# A nanobody against the endonuclease PdeM

An arginine stood on a loop at one end of the binding site, offering both a positive charge and a long side chain to pack against. Beside it ran strands rich in leucine and isoleucine. This surface belonged to PdeM, a ligase-associated DNA damage response endonuclease from Mesonia, and the binder was a 112-residue nanobody.

Target sequence: MITIKDQHFTPDASGVLFWENNKILLVADVHFGKIAHFRKYGSAVPSSAITVNFKKLDEAIKKYNPRKLIFLGDLFHSDYNQEFKLFEHWVKHQNCSILLIKGNHDIVHPSFFKKANLEVLPHLIIGDFYLTHKPEHKPNLFTLCGHLHPGYALSGLGRQKLRLPCFYQTENQMILPAFGTFTGLYLVKSMPNESVYVCTQNEVIKVQ

Starting nanobody: EVQLVESGGGLVQAGGSLRLSCVASGITLKNEILAWYRQPPGNERDWVATIAGSKANYADSVKGRFTVSRDNAKNTLYLQMNSLEPEDTATYYCWDLFDKIWGQGTLVTVSS

Computed backbone of the complex, before any changes:
């Protein structure tokens, strides 16, 4: 559990961040459409991979039972439609309300968001927190965001390194790992006073 | 059934004041995160103010002139608007973060 400005957050191994006080599940950089895009253009990705992000979301929602799910941008990959239809169906079967904070790749026609009954905002301020897609300093607020796809090289026995997604906390922001499968990682160069929480298969480990 | 109903809009001269109300039914506002938005004629909907618990936040364009408050006993959200300018002309909406509910809106027209 992470405490920021008297609020409590639980980072999950799946890469979601649960805001305990308000029952809000935060998720960044899902990139729906990316898996089907790789398959269409010749990548050897199994057809079962198209649903993996929906299954991961369902498991996180079941685990935390949120009142609200907020996507912190880059929900969609810009050049695919098949996963968009799956998303429309998936949203309509959810019990929690869903909000998208619009990212730089969320350029689909506004009518799609309306058809999917998806609320979309450019940003959101709740108490001491600024919810947005990209890392951004906002005076007197703590930023919750994504975009960077932060990762960390964790050393194993025998000099092997694992590159894993992480939550990256600075003085004034928390950057969530990318949720989506087949996303790249930006290895963070953290300062000594910053915190890094690495997502392993089953748990989150604070390494700094 | 959950409803948010805005009222208190109208025509006012520049420099004047109005108090908007948003009465909720079907939910209790005490534990909600609530906001005011406005839509100027021919423009997109803009954020005005948010209240979460006792903490209020304001858009820069209204800071110092507008005050959001909540009366839990009346299950009502308020927006006190002072020093109104013609640029404040818009339809004002209240919004609940968790129930994804917008009110019907109340029109504020500020004349010069």
């Amino acid at each position: 559990m992470i405490t920021i400005k008297d609020q409590h957050f639980t980072p999950d191994a799946s890469g979601v961040l649960f805001w305990e006080n308000n029952k809000i599940l935060l998720v960044a950089d899902v990139h729906f459409g990316k898996i089907a895009h790789f398959r269409k253009y010749g990548s050897a990705v199994p057809s079962s991979a198209i649903t993996v992000n929906f299954k991961k979301l369902d498991e996180a929602i079941k685990k935390y039972n949120p009142r609200k799910l907020i996507f912190l941008g880059d929900l969609f990959h810009s050049d695919y439609n098949q996963e968009f239809k799956l998303f429309e169906h998936w949203v309509k079967h959810q019990n929690c309300s869903i909000l998208l904070i619009k990212g730089n790749h969320d350029i689909v026609h506004p009518s799609f968001f309306k058809k999917a009954n998806l609320e979309v905002l450019p940003h959101l301020i709740i108490g001491d927190f600024y919810l947005t897609h990209k890392p951004e300093h906002k005076p007197n607020l703590f930023t919750l965001c994504g975009h960077l796809h932060p990762g960390y090289a964790l050393s194993g026995l025998g000099r092997q390194k694992l590159r894993l997604p992480c939550f990256y906390q600075t003085e004034n922001q928390m950057i969530l790992p990318a949720f989506g499968t087949f996303t790249g990682l930006y290895l963070v160069k953290s300062m000594p006073n910053e915190s890094v929480y690495v997502c392993t298969q089953n748990e989150v480990i604070k390494v700094q | 059934e959950v409803q948010l109903v805005e009222s208190g809009g109208g025509l006012v001269q520049a420099g004047g004041s109005l108090r908007l109300s948003c009465v909720a039914s079907g939910i209790t506002l005490k534990n909600e995160i609530l906001a005011w938005y406005r839509q100027p004629p021919g423009n997109e909907r803009d954020w005005v103010a948010t209240i979460a618990g006792s903490k209020a936040n304001y858009a820069d364009s209204v800071k110092g002139r507008f005050t959001v408050s909540r009366d839990n006993a009346k299950n009502t959200l308020y927006l006190q608007m002072n020093s109104l300018e013609p640029e404040d002309t818009a339809t004002y909406y209240c919004w609940d973060l968790f129930d994804k509910i917008w009110g019907q809106g109340t029109l504020v027209t500020v004349s010069s």

Numbering runs sequentially along each chain, without an antibody scheme, making that arginine the target's Arg67. All structures and binding effects were computed, not measured, and may be mistaken. Each step tested a mutation on the baseline, the best design up to that point.

## Step 1: Phe98 to Pro

The nanobody's Phe98, in the CDR3 loop, packed against target Asn22, Ile24, Arg67 and Lys68, and its backbone hydrogen-bonded to target Ser97. Proline greatly reduced predicted binding. No reliable pose emerged, plausibly because proline lacks both a broad aromatic ring and a backbone NH.

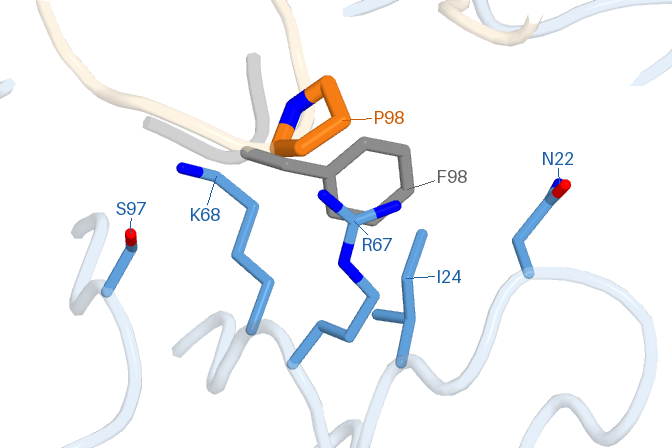
Phe98 to Pro near Asn22, Arg67 and Ser97, with the old side chain gray, the new one orange and target residues blue. Here and below, any dashes link polar atoms that lie close in one sampled model; the text counts only contacts that most of the models share.

## Step 2: Trp95 to Phe

Trp95, also in CDR3, rested on the target's Leu121 and Leu124. With phenylalanine, predicted binding fell sharply. The complex could not be modelled with confidence, suggesting that a smaller aromatic ring was not enough for these leucines.

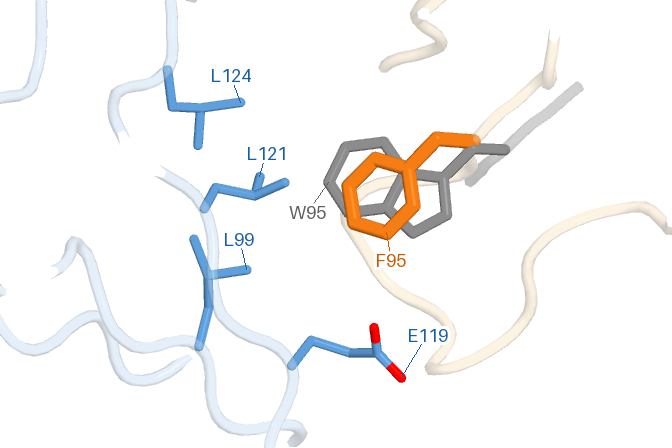
Trp95 to Phe beside target Glu119, Leu121 and Leu124.

## Step 3: Thr50 to Met

In CDR2, Thr50 only grazed target Ile125. Methionine reduced predicted binding. It reached target Leu124, and the nanobody's Lys55 added packing on target Asp128, but Trp95 lost its hold on target Leu121 and Leu124. The longer side chain may have crowded out a more useful neighbour.

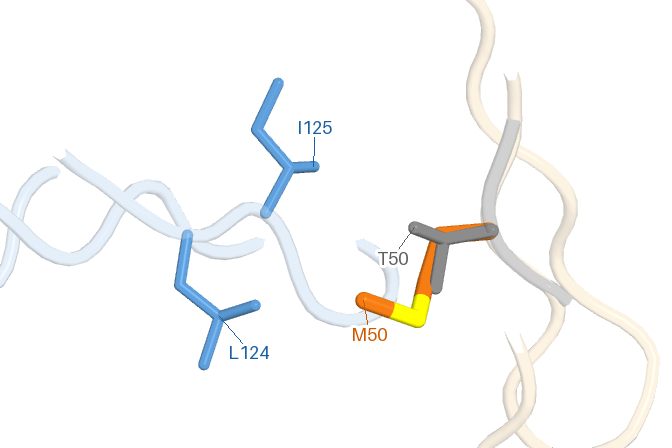
Thr50 to Met beside target Leu124 and Ile125.

## Step 4: Phe98 to Tyr

This mutation added a hydroxyl to the ring lying against target Asn22, Ile24, Arg67 and Lys68. Predicted binding improved, and the design became the baseline.

Tyr98 gave up Ile24 but kept Arg67, Lys68 and the backbone bond to target Ser97, and it hydrogen-bonded to the backbone of Asn22. The nanobody's Trp95 also gained packing and a hydrogen bond with target Glu119. Tyrosine probably suited the spot by preserving the ring while adding a polar anchor.

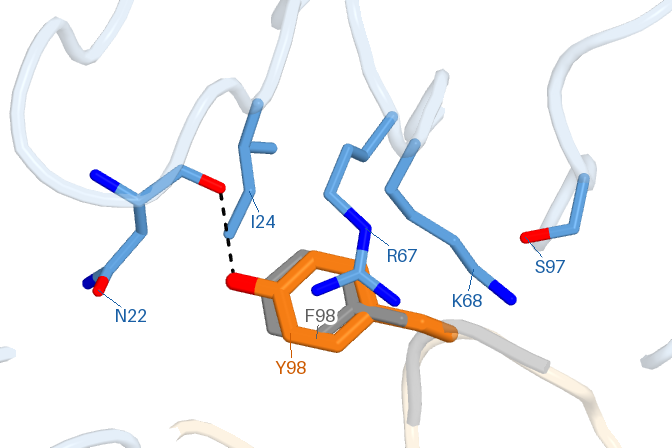
Phe98 to Tyr among target Asn22, Ile24, Arg67, Lys68 and Ser97.

## Step 5: Ile33 to Leu

Ile33, in CDR1, packed on target Asn22 and Ile126. Its isomer leucine caused a large reduction in predicted binding. Leu33 touched the same residues, although the nanobody's Trp95 lost contact with target Glu119 and Leu124. The position of the side chain's branch may have mattered to the fit.

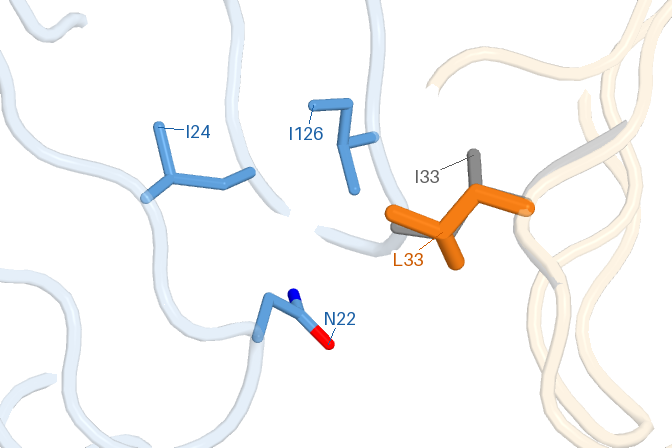
Ile33 to Leu near target Asn22, Ile24 and Ile126.

## Step 6: Lys55 to Arg

CDR2's Lys55 lay against target Gly127 and formed a salt bridge with target Asp128. Arginine left predicted binding essentially unchanged, so lysine stayed. Both interactions survived, as if either long, positive side chain could serve.

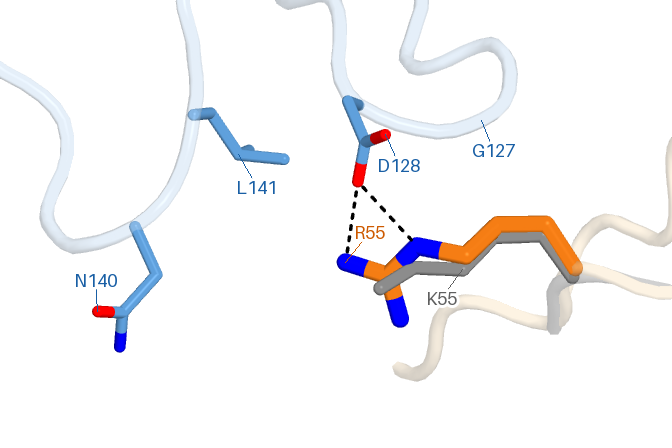
Lys55 to Arg near target Gly127 and Asp128.

## Step 7: Tyr98 to Asp

The nanobody's Tyr98 packed on target Arg67 and Lys68 and hydrogen-bonded to target Asn22 and Ser97. Predicted binding was much reduced with aspartate. No dependable pose was found, so a negative charge near these basic residues apparently could not replace the ring.

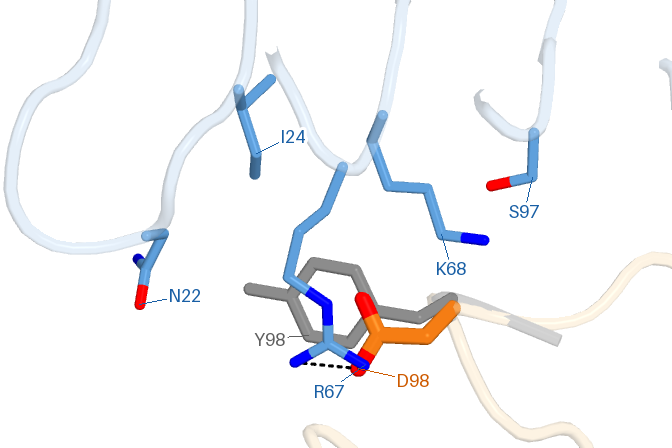
Tyr98 to Asp near target Asn22, Arg67 and Lys68.

## Step 8: Tyr98 to Leu

Leucine next replaced the tyrosine that linked target Asn22, Arg67, Lys68 and Ser97. The result was a steep drop in predicted binding.

Leu98 packed on target Ile24 and Arg67 and kept the Ser97 bond, but lost Asn22 and Lys68. The nanobody's Trp95 lost its Glu119 hydrogen bond and Leu124 packing. New contacts from nanobody Leu97 to target Leu124 and Ile126, and a salt bridge from nanobody Asp99 to Arg67, did not compensate. Position 98 seemed to need a flat ring as well as hydrophobicity.

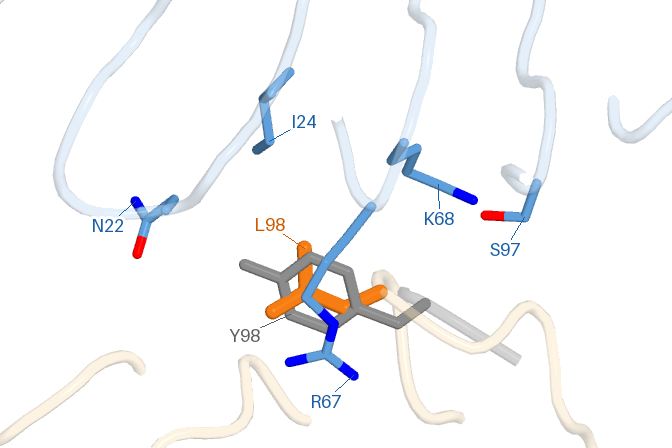
Tyr98 to Leu near target Ile24, Arg67 and Ser97.

## Step 9: Trp95 to Arg

In the baseline, Trp95 packed on target Glu119, Leu121 and Leu124 and hydrogen-bonded to Glu119. Arginine reduced predicted binding severely. The nanobody shifted, and Arg95 paired with target Glu203, outside the original site. Hydrogen bonds from nanobody Tyr98 to target Ser97 and from nanobody Trp102 to Glu119 disappeared. Like phenylalanine, arginine probably could not cover the leucines as tryptophan did.

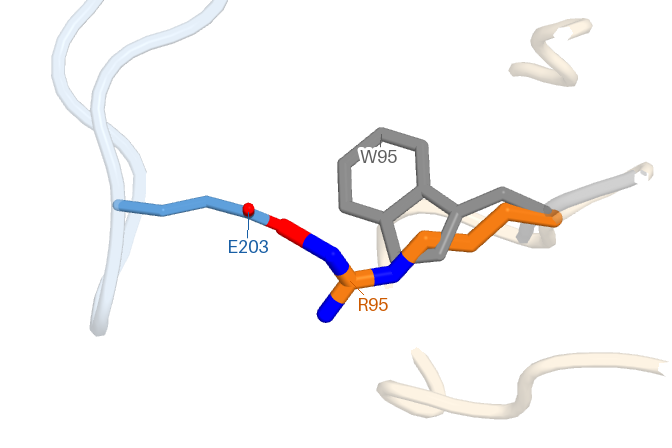
Trp95 to Arg with target Glu203, the old binder laid onto the new pose.

## Step 10: Asn57 to Ser

Asn57, in CDR2, packed on target Ile125 and hydrogen-bonded to the backbone of target Gly127. Predicted binding was reduced with serine. The hydrogen bond remained but the packing vanished, suggesting that asparagine's extra bulk had been useful.

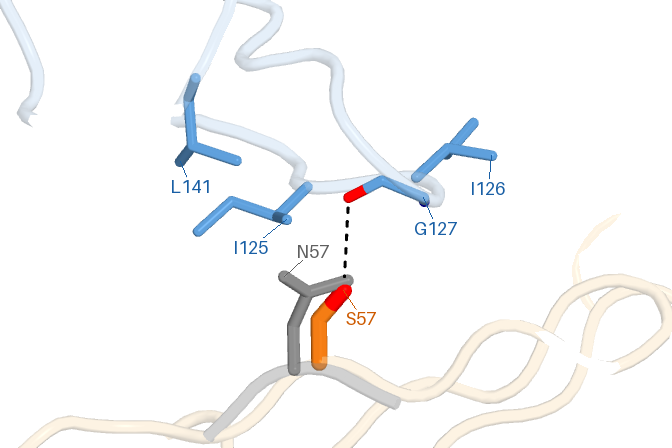
Asn57 to Ser beside target Ile125 and Gly127.

## Step 11: Lys100 to Asn

The nanobody's Lys100, in CDR3, leaned on target Ser97 at this stage. Asparagine improved predicted binding and joined Tyr98 in the baseline. Asn100 packed on target Glu119 instead, while nanobody Trp95 lost its contacts with that glutamate. This exchange did not clearly explain the gain, though shedding a long, positive side chain may have helped.

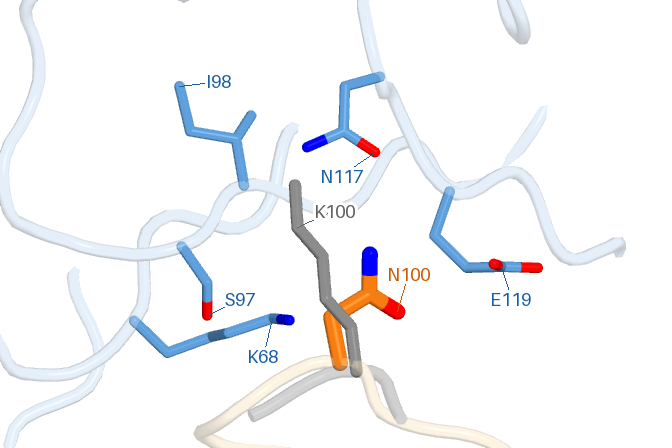
Lys100 to Asn near target Lys68, Ser97 and Glu119.

## Step 12: Lys30 to Glu

Lys30, in CDR1, had no lasting contact with the target. Reversing its charge made no real difference to predicted binding, and the mutation was not kept. Glu30 also stayed clear of the target, which likely explained the indifference.

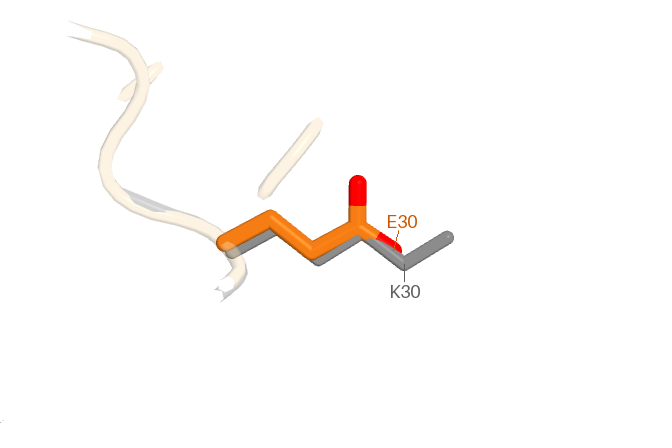
Lys30 to Glu, with no target residue close enough to draw.

## Step 13: Ala56 to Lys

Ala56 sat in CDR2 without steadily touching the target. Predicted binding was about the same with lysine, so alanine remained. The longer side chain found no partner, even though both its neighbours in the sequence were at the interface.

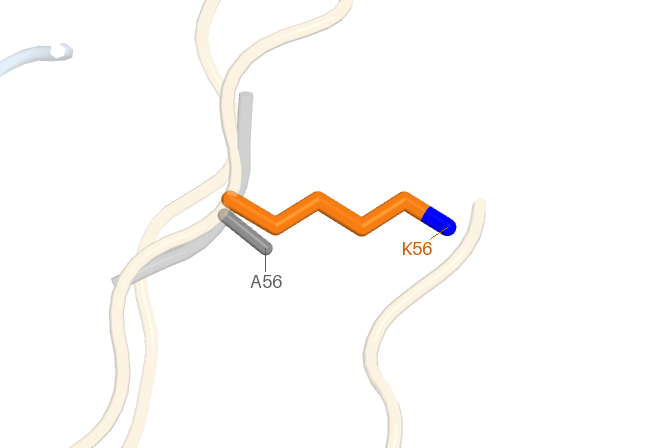
Ala56 to Lys, with no target residue near enough to show.

## Step 14: Ile33 to Leu

This mutation was repeated with Asn100 in place, the nanobody's Ile33 still resting on target Asn22 and Ile126. Once more, predicted binding was greatly reduced. Leucine kept both partners and nothing was lost elsewhere, so the contacts did not explain the penalty. Trp95's losses in step 5 were therefore unlikely to be the whole story.

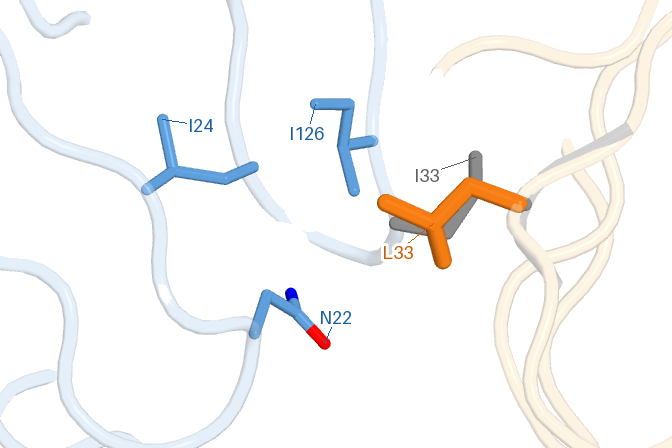
Ile33 to Leu beside target Asn22 and Ile126.

## Step 15: Asn100 to Asp

The nanobody's Asn100 packed on target Glu119. With aspartate, predicted binding held level, and asparagine was retained. Asp100 preserved the packing while bringing like charges together. Its short shape may have mattered more than its charge.

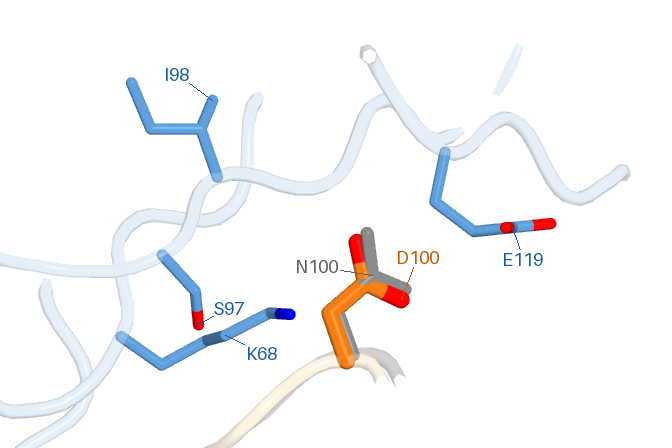
Asn100 to Asp near target Lys68 and Glu119.

## Step 16: Tyr98 to Asp

Aspartate was tried on the newer baseline, where Tyr98 packed on target Asn22, Arg67 and Lys68 and kept its hydrogen bonds. Predicted binding dropped heavily. As in step 7, no trustworthy pose resulted, pointing again to a need for the ring.

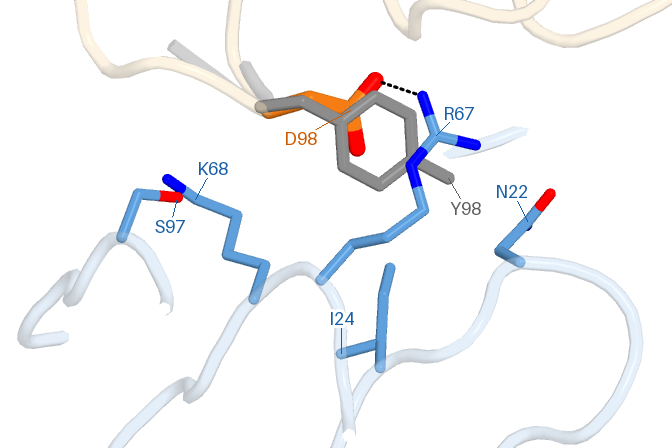
Tyr98 to Asp among target Asn22, Arg67, Lys68 and Ser97.

## Step 17: Tyr98 to Glu

Glutamate, one carbon longer than aspartate, replaced the same ring against target Asn22, Arg67 and Lys68. It left predicted binding far lower. The pose was again uncertain, so extra reach did not appear to make an acid suitable here.

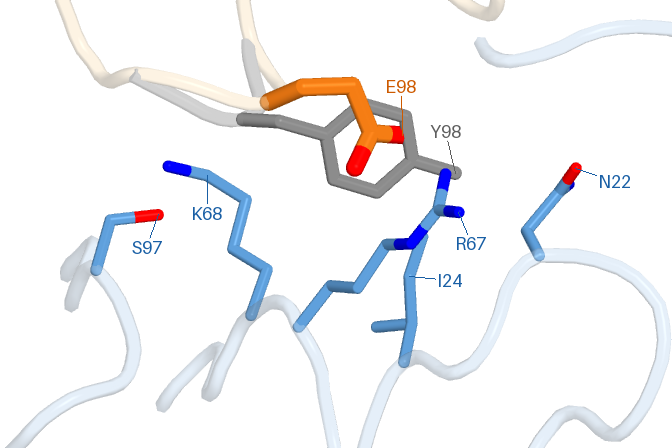
Tyr98 to Glu near target Asn22, Arg67 and Lys68.

## Step 18: Glu32 to Trp

CDR1's Glu32 formed a salt bridge with target Arg67. Tryptophan had no appreciable effect on predicted binding, and glutamate stayed. Trp32 packed on the arginine, perhaps repaying the lost charge pair with contact from its broad ring.

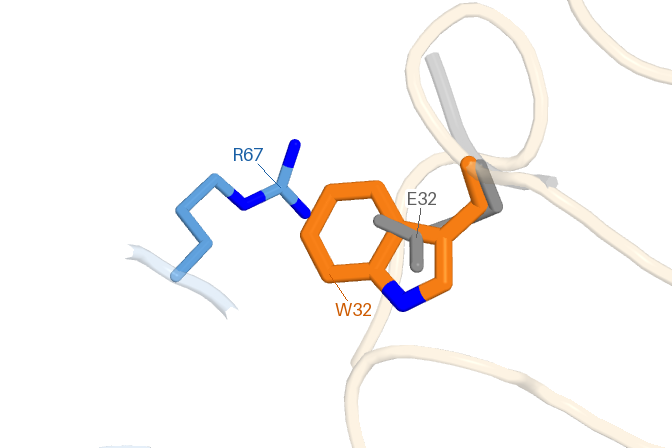
Glu32 to Trp beside target Arg67.

## The final design

The best design carried Phe98 to Tyr and Lys100 to Asn. Its predicted binding was greatly improved over the start, and its interface was modelled with confidence.

Final nanobody: EVQLVESGGGLVQAGGSLRLSCVASGITLKNEILAWYRQPPGNERDWVATIAGSKANYADSVKGRFTVSRDNAKNTLYLQMNSLEPEDTATYYCWDLYDNIWGQGTLVTVSS

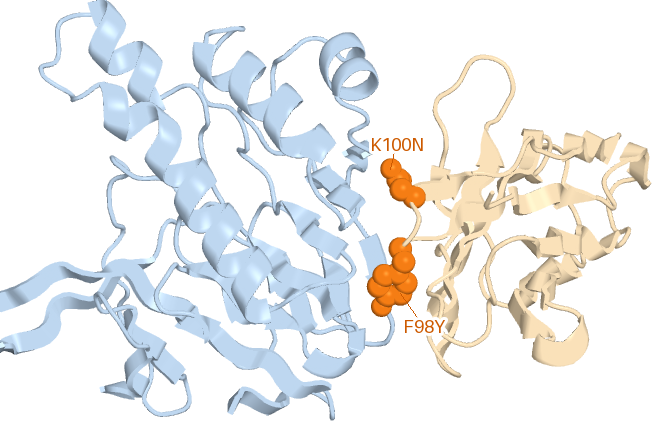
The final complex, with the target pale blue, the nanobody pale orange and the mutated side chains as orange spheres.

## What this target wanted from a binder

The predictions favored an aromatic ring at nanobody position 98, best of all tyrosine, lying on target Arg67 and Lys68 and bonding to the backbone of Asn22. They favored tryptophan at 95 over target Leu121 and Leu124, isoleucine at 33 against target Asn22 and Ile126, and asparagine at 57 beside target Ile125 and Gly127. At 100, a short polar side chain did better than lysine.

Nanobody position 55 accepted lysine or arginine opposite target Asp128, position 32 accepted glutamate or tryptophan, and positions 30 and 56 tolerated the changes tried. The nanobody's Trp47, Leu97 and Trp102 also contacted the target but were never mutated.

The predictions argued against proline, leucine or an acid at 98, phenylalanine or arginine at 95, leucine at 33, serine at 57 and methionine at 50. Overall, they favored preserving close packing over trading it for a new charge pair.